Target, a bacterial OmpR/PhoB-type domain-containing protein: MNGREVKLTRKEFDLLADLLRNRGRVQRRERLLQRVWGYEYPGETRTVDVHVRRLRKKLGPPADDWIETVVGVGYRVRAGD

Starting antibody Fv: VH: EVQLLESGGGLVQPGGSLRLSCAASGFTFSEYHMMWVRQAPGKGLEWVSGISFDGSITVYADSVKGRFTISRDNSKNTLYLQMNSLRAEDTAVYYCAYESFLGGQYVGFGIWGQGTMVTVSS VL: DIQMTQSPSTLSASVGDRVTITCRASQSVYSDLAWYQQKPGKAPKLLIYKASSLLSGVPSRFSGSGSGTEFTLTISSLQPDDFATYYCQQYGDSWTFGQGTKVEIK

Computed backbone of the complex, before any changes:
Amino acid sequence: MNGREVKLTRKEFDLLADLLRNRGRVQRRERLLQRVWGYEYPGETRTVDVHVRRLRKKLGPPADDWIETVVGVGYRVRAGD
Amino acid sequence: EVQLLESGGGLVQPGGSLRLSCAASGFTFSEYHMMWVRQAPGKGLEWVSGISFDGSITVYADSVKGRFTISRDNSKNTLYLQMNSLRAEDTAVYYCAYESFLGGQYVGFGIWGQGTMVTVSS
Amino acid sequence: DIQMTQSPSTLSASVGDRVTITCRASQSVYSDLAWYQQKPGKAPKLLIYKASSLLSGVPSRFSGSGSGTEFTLTISSLQPDDFATYYCQQYGDSWTFGQGTKVEIK
Repeated sequence: MNGREVKLTRKEFDLLADLLRNRGRVQRRERLLQRVWGYEYPGETRTVDVHVRRLRKKLGPPADDWIETVVGVGYRVRAGD
Repeated sequence: EVQLLESGGGLVQPGGSLRLSCAASGFTFSEYHMMWVRQAPGKGLEWVSGISFDGSITVYADSVKGRFTISRDNSKNTLYLQMNSLRAEDTAVYYCAYESFLGGQYVGFGIWGQGTMVTVSS
Repeated sequence: DIQMTQSPSTLSASVGDRVTITCRASQSVYSDLAWYQQKPGKAPKLLIYKASSLLSGVPSRFSGSGSGTEFTLTISSLQPDDFATYYCQQYGDSWTFGQGTKVEIK
């Protein structure tokens, strides 16, 4: 993190913070959906994908490389060490 | 018993600076995202800023961006708000709060401090 | 930015009355809405989350309903302890509060 000002929505903030809490471990889309959006979500895990794309755009380089897509599974923040 | 206690409010001139503190006890502070919310006299609530559990992510309302800096010291169970370039519009009671979850579901700001008054006046 | 508008601004009622407060969002917030109670000189207190779920310890006379852009808080039988200002808060894209509704007892 380079300390820059970033305007995040609550869901973007909570999503990024959840990935950081679980740094290095793949977080399944279904679990991210439940923890950030709650159980009542009637649609699909695509909502997670949309918010990760928004996060990457808002954070920009190099932070956008820290959030890795694990194809078919979900997302993780790269272990920094 | 969970408690949040704000301090550091007072009277300051426009353009001045002030640092607010929020002392936490009765819970594992380092596991919670923390927020500042303010309320101008006779007015409604306005979210000001938030910081993630580990301090790595900070967010700000547009009205304070570039002037306020949120921070935390998890070793001291303390949340801070550094307020610079203060304006009359910043006059308010400032509350600290944390985001609450129940069974993994977000439920809003479940615990609030009692607030500290900041008055910005010539 | 999603704006939250509450109505009415002030409401006068008698003990025992059914009271309804409305909150309207400028865009859909789905069910990501909370209600808070605030008494003079005190911090806000969370009552309802996810539009309709009562927080533990909140009296059952409080209920919430709605989704999308229209939400209501209902107090089924107003008690003296319910004299306060009530705020809705959307948490769908940010942490935006409504302007508040002051409930005064006649």

The site is a helical face of the target and the loop leading into it. Target F13, L16, A17 and L20 form a hydrophobic patch, with K7, R10, K11 and R21 supplying positive charge around it. The heavy chain (HC) covers the patch, largely through CDR-H2, while the light chain (LC) meets R10 and K11. Antibody residues always carry HC or LC and are numbered sequentially along each chain; unprefixed residues are the target's. All structures and binding changes here are computed, and none has been confirmed by measurement. Each mutant is compared with the template, the best design up to that point.

LC Y91F, in CDR-L3, is expected to make a stronger binder and becomes the template. Both rings pack against R10, and both residues hydrogen-bond to it through the backbone, so the hydroxyl looks dispensable. LC D32 also gains a salt bridge to R10, which may account for the improvement.

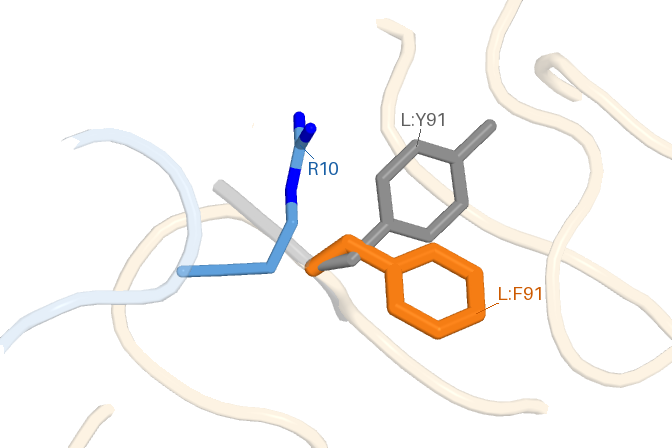
LC Y91F beside target R10, with the old side chain gray, the new one orange and the target blue. Throughout, dashed lines are the polar contacts of just the one model drawn; some don't hold up in repeat predictions, and the text doesn't count them.

With HC I51W, we expect a much weaker binder. The CDR-H2 isoleucine only grazes F13, and with tryptophan the complex cannot be modelled reliably. The indole may be too large for the base of this loop, though there are no dependable contacts to check that against.

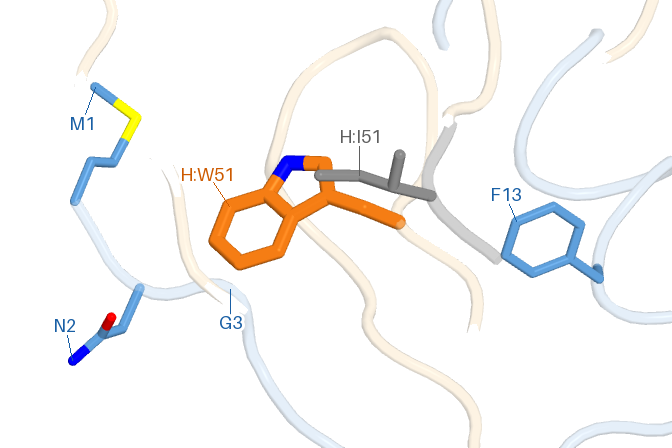
HC I51W with target M1, N2, G3 and F13.

The HC H33N mutant is expected to bind more strongly, and it takes over as the template. Histidine and asparagine both lie against F13 from CDR-H1. A smaller polar side chain may fit more comfortably there, but the contacts show no clear cause.

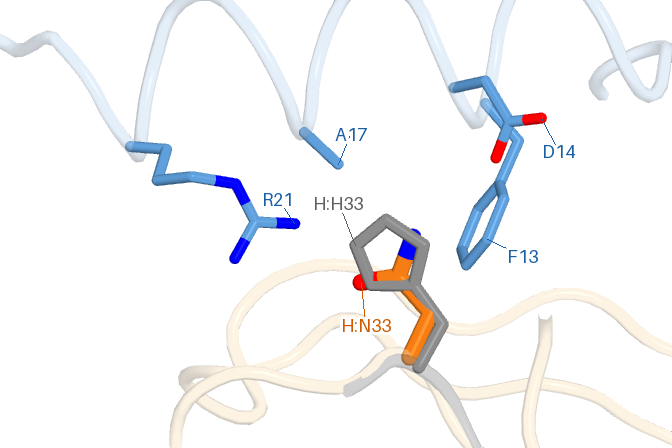
HC H33N with target F13, D14, A17 and R21.

Combining HC Q105P with LC G92D gives what is expected to be a stronger binder, and both edits are kept. LC D92 retains the glycine's backbone hydrogen bond to K11 and adds a salt bridge to it, a natural match for this basic edge. In CDR-H3, the glutamine brushed Y39 and E40, while the proline has no persistent contact; HC V59 also loses its packing on L8. The salt bridge is the visible gain, but proline could help by stiffening its loop, and the two effects cannot be separated.

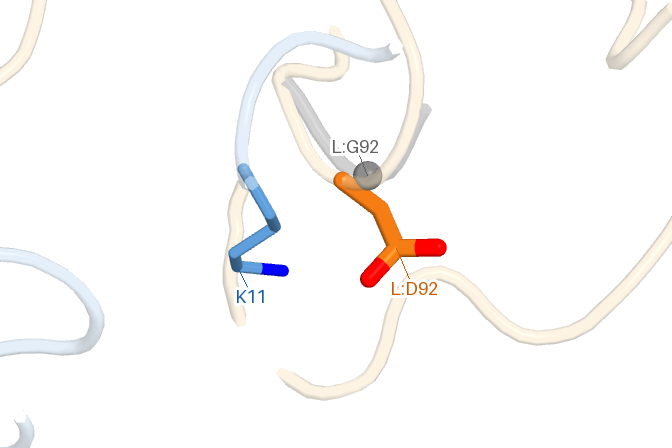
LC G92D with target K11.

HC Y106F with LC F91M is expected to bind about as well as the template, which stays. HC Y106 has by now lost its initial hold on R10, and phenylalanine restores that packing. LC M91 keeps the backbone hydrogen bond to R10. Either both edits matter little or they offset each other.

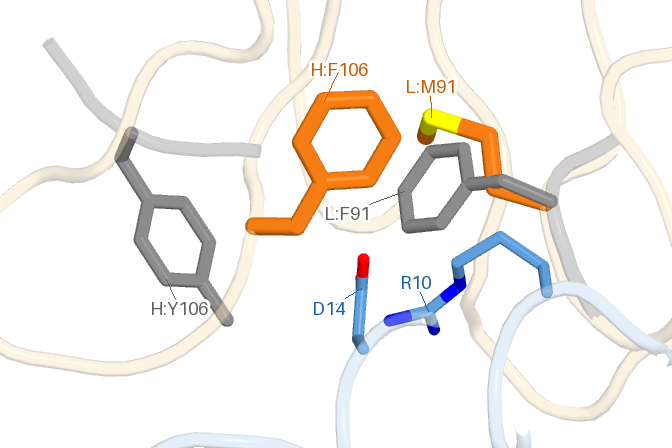
HC Y106F and LC F91M with target R10 and D14, the old binder overlaid on the new pose.

For HC F101W plus HC L102I, the prediction is essentially unchanged binding, and neither is kept. The tryptophan rests against R21, where the phenylalanine merely skimmed D14 and R35. Neither residue at HC 102 engages the target steadily. The added contact in CDR-H3 brings the pair no net benefit.

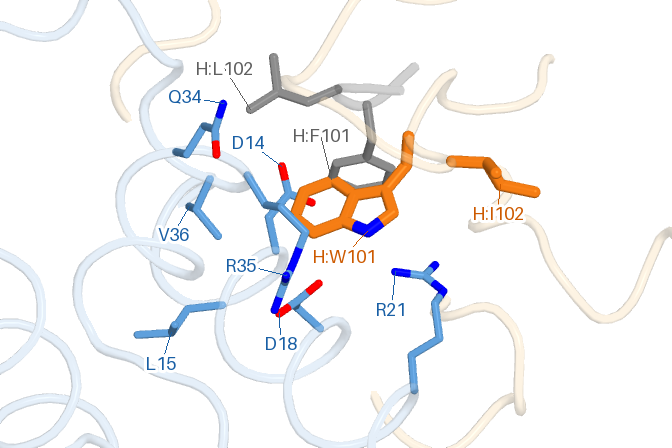
HC F101W and HC L102I with nearby target residues including D14, R21 and R35.

HC V59F is expected to be a far weaker binder. The CDR-H2 valine sits directly against F13, and the mutant yields no trustworthy pose. My reading is that this space fits a small branched side chain and cannot take a second aromatic ring.

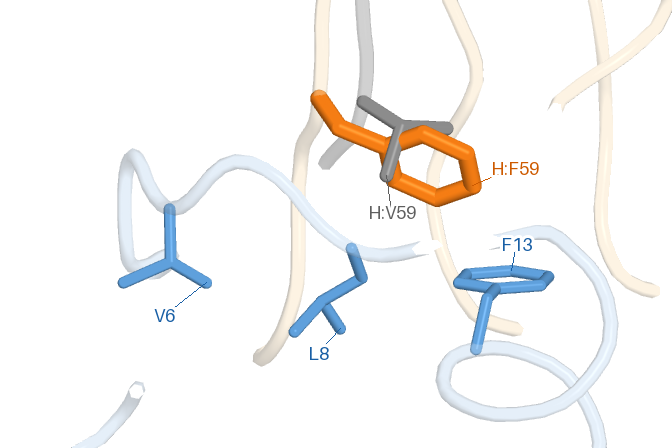
HC V59F with target V6, L8 and F13.

A stronger binder is expected from HC S56I together with HC Y106F, and this becomes the template. The serine made only glancing contact with M1, N2 and L20; isoleucine packs against L20 and W66, extending CDR-H2's hydrophobic footprint. HC F106 again lies on R10, and HC P105 now reaches R35. The earlier neutral pair containing HC Y106F hints that isoleucine matters more, but neither edit is tested alone.

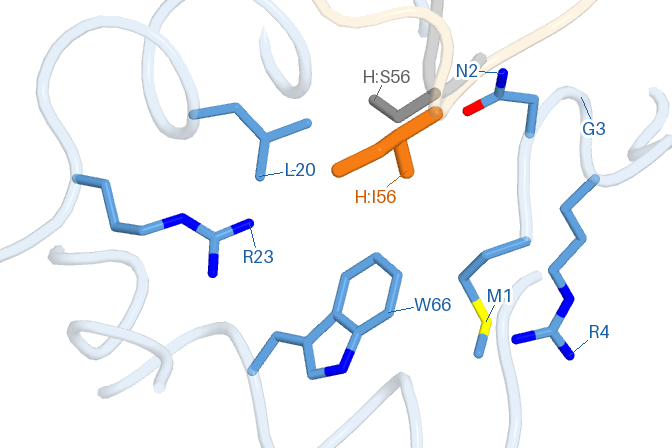
HC S56I with target residues including L20, R23 and W66.

HC I56H with LC D93Q is expected to bind more weakly and is dropped. The more polar histidine gives up W66 and scarcely reaches L20. In CDR-L3, glutamine preserves the main-chain hydrogen bond to R10 but loses the aspartate's packing on T9, along with its charge. The contacts of HC P105 with R35 and LC D32 with R10 also go. Either edit could be responsible.

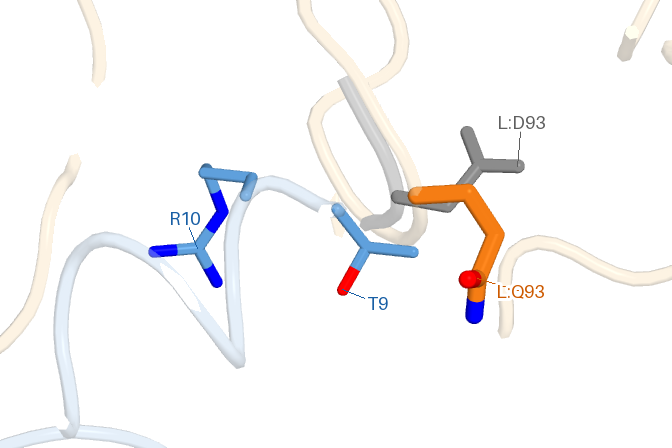
LC D93Q with target T9 and R10.

The pair HC G55E and HC G104S likewise gives a weaker predicted binder. HC 55 has no lasting target contact before or after. HC S104 brushes Q34, R35 and Y39 where glycine brushed only R35, and HC P105 comes off R35. One or both glycines may allow a loop shape that side chains disfavor.

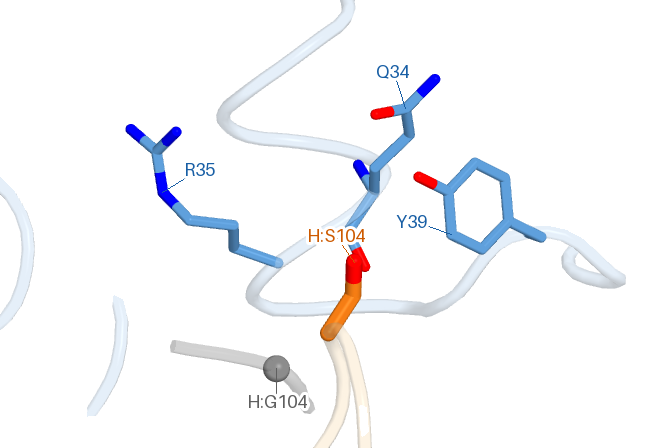
HC G104S with target Q34, R35 and Y39.

LC D93E on its own is expected to be a weaker binder. The charge and the main-chain bond to R10 survive, but the packing on T9 does not. Glutamine lost the same contact, which suggests that aspartate's short reach matters and that negative charge alone is insufficient.

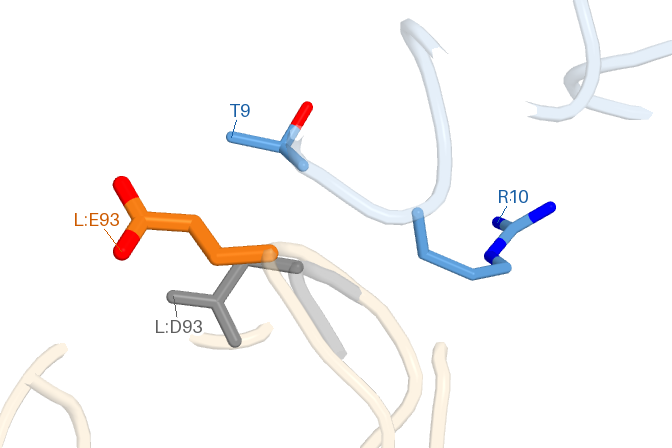
LC D93E with target T9 and R10.

Making HC F53G and HC D54Y together is expected to weaken binding. The phenylalanine spans A17, L20 and R21, and glycine leaves all three contacts unmade. The tyrosine next door finds no stable contact, where aspartate at least skimmed L20, and HC P105 loses R35. Moving the ring one position along CDR-H2 apparently fails to replace it.

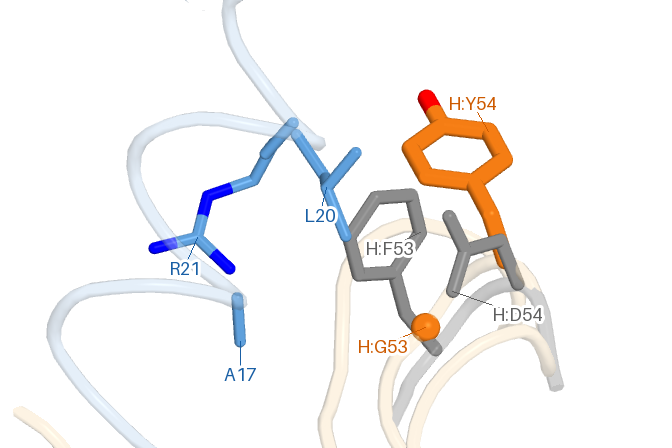
HC F53G and HC D54Y with target A17, L20 and R21.

HC I56Y plus LC F91L should be about as strong a binder as the template, and is not adopted. Tyrosine still covers L20 and W66, and leucine keeps both the packing and the backbone bond at R10, so each position seems to accept more than one hydrophobic shape. HC P105 loses R35 and LC D32 loses R10 with no net cost, a caution against leaning on those contacts to explain other mutants.

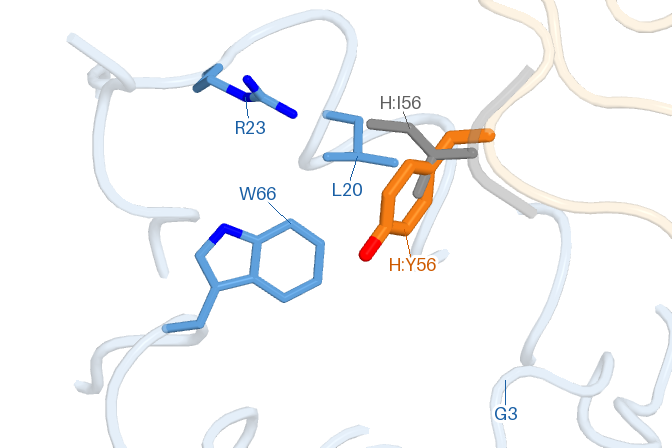
HC I56Y with target G3, L20, R23 and W66.

Reverting with LC F91Y makes no appreciable difference to expected binding, so phenylalanine stays. The two residues make the same contacts with R10. The early advantage of removing the hydroxyl does not show in this background and may depend on the surrounding residues.

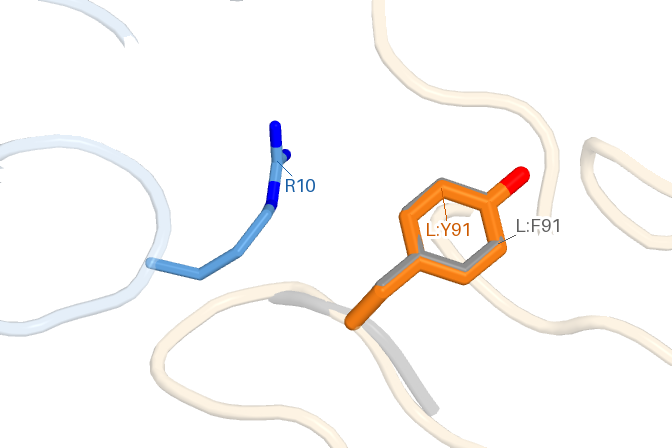
LC F91Y with target R10.

HC L102R is expected to be neither a stronger nor a weaker binder, and the template stands. Leucine and arginine both only skirt R21. An unfavorable approach between HC E99 and D14, both acidic, disappears without evident benefit. This position seems peripheral enough to tolerate a charge.

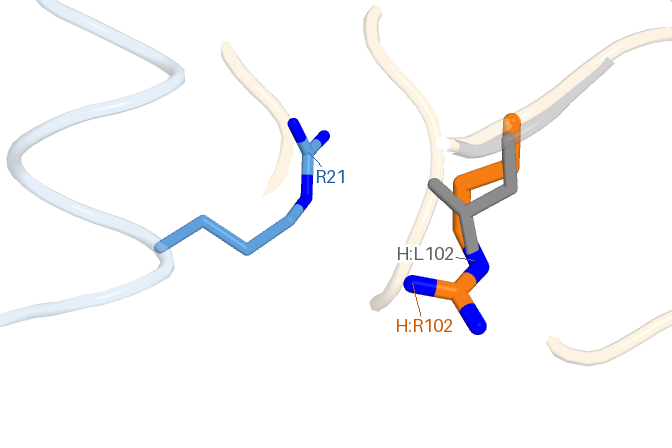
HC L102R with target R21.

With HC G103V, the expectation is a weaker binder. Glycine's light touch on R35 is lost, valine makes no steady contact, and HC P105 leaves R35 too. A branched residue probably restricts the turn of CDR-H3, since there is little direct contact here to lose.

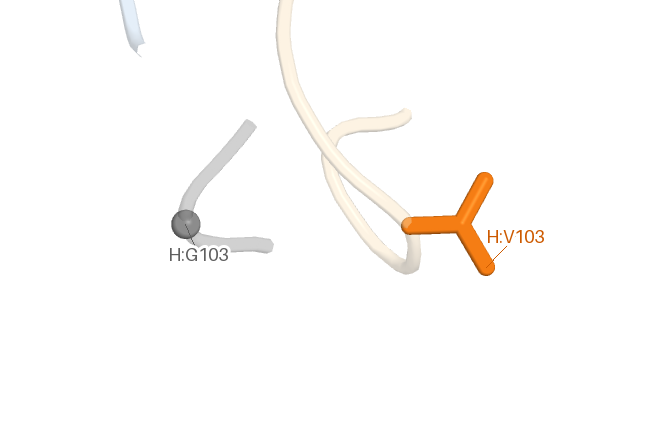
HC G103V, with the old binder overlaid on the new pose and no target residue close enough to draw.

HC D54N leaves predicted binding much as it was and is not carried forward. Both side chains lie at the fringe of L20, so the charge seems to count for little. Framework residue HC Y60 loses its packing on E5 at no apparent cost.

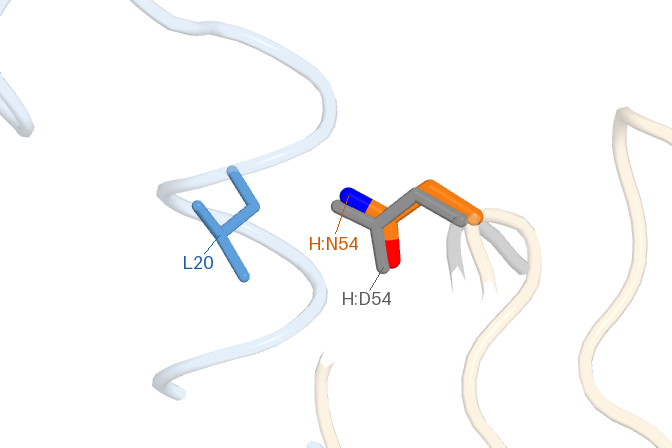
HC D54N with target L20.

HC F53H with HC F106E is expected to be a much weaker binder. Histidine retains the packing on A17, L20 and R21 and adds a hydrogen bond to the A17 backbone. Glutamate loses the ring's contact with R10 and forms no salt bridge in return, while HC P105 loses a contact with G38. I suspect the glutamate, though placing a polar histidine on the hydrophobic patch may also be costly.

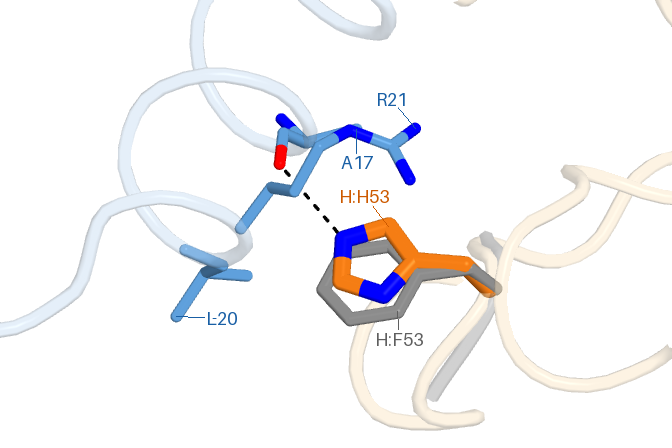
HC F53H with target A17, L20 and R21.

The best design overall carries HC H33N, HC S56I, HC Q105P, HC Y106F, LC Y91F and LC G92D. It is expected to be a much stronger binder than the starting antibody, and its interface is modelled with confidence.

Final design: VH: EVQLLESGGGLVQPGGSLRLSCAASGFTFSEYNMMWVRQAPGKGLEWVSGISFDGIITVYADSVKGRFTISRDNSKNTLYLQMNSLRAEDTAVYYCAYESFLGGPFVGFGIWGQGTMVTVSS VL: DIQMTQSPSTLSASVGDRVTITCRASQSVYSDLAWYQQKPGKAPKLLIYKASSLLSGVPSRFSGSGSGTEFTLTISSLQPDDFATYYCQQFDDSWTFGQGTKVEIK

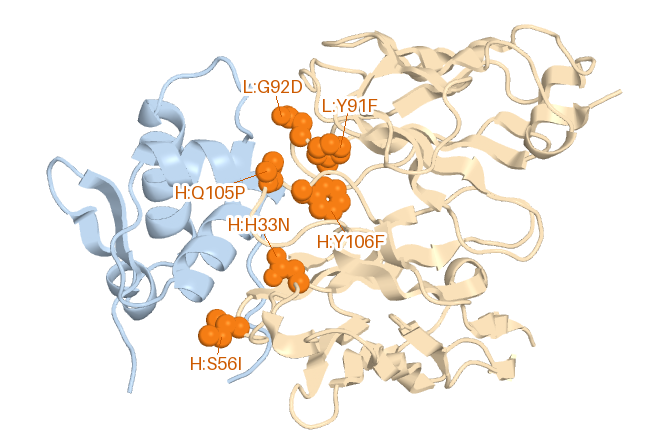
The final complex, with the target pale blue, the binder pale orange and side chains that differ from the start as orange spheres.

For this target, the predictions favor a closely fitted hydrophobic center with an acidic rim. F13 is enclosed by HC N33, HC M35, HC S52, HC I57, HC V59 and LC W95; asparagine is preferred to histidine at HC 33, and large aromatics at HC 51 or HC 59 are best avoided. The rest of the patch is served by a ring at HC 53, across A17, L20 and R21, and by isoleucine or perhaps tyrosine at HC 56, against L20 and W66.

At the basic edge, the favored designs lay hydrophobic side chains along R10 from HC 106 and LC 91, and place aspartates at LC 32 and LC 92 to pair with R10 and K11, and at HC 62 to pair with K7. Acid is not welcome everywhere: LC 93 prefers the short aspartate against T9, and the mutant with glutamate at HC 106 fares badly. Keep glycine at HC 103 and, on less direct evidence, at HC 55 and HC 104, along with proline at HC 105. HC 102 accepts varied side chains and HC 54 a conservative swap, with no predicted gain at either.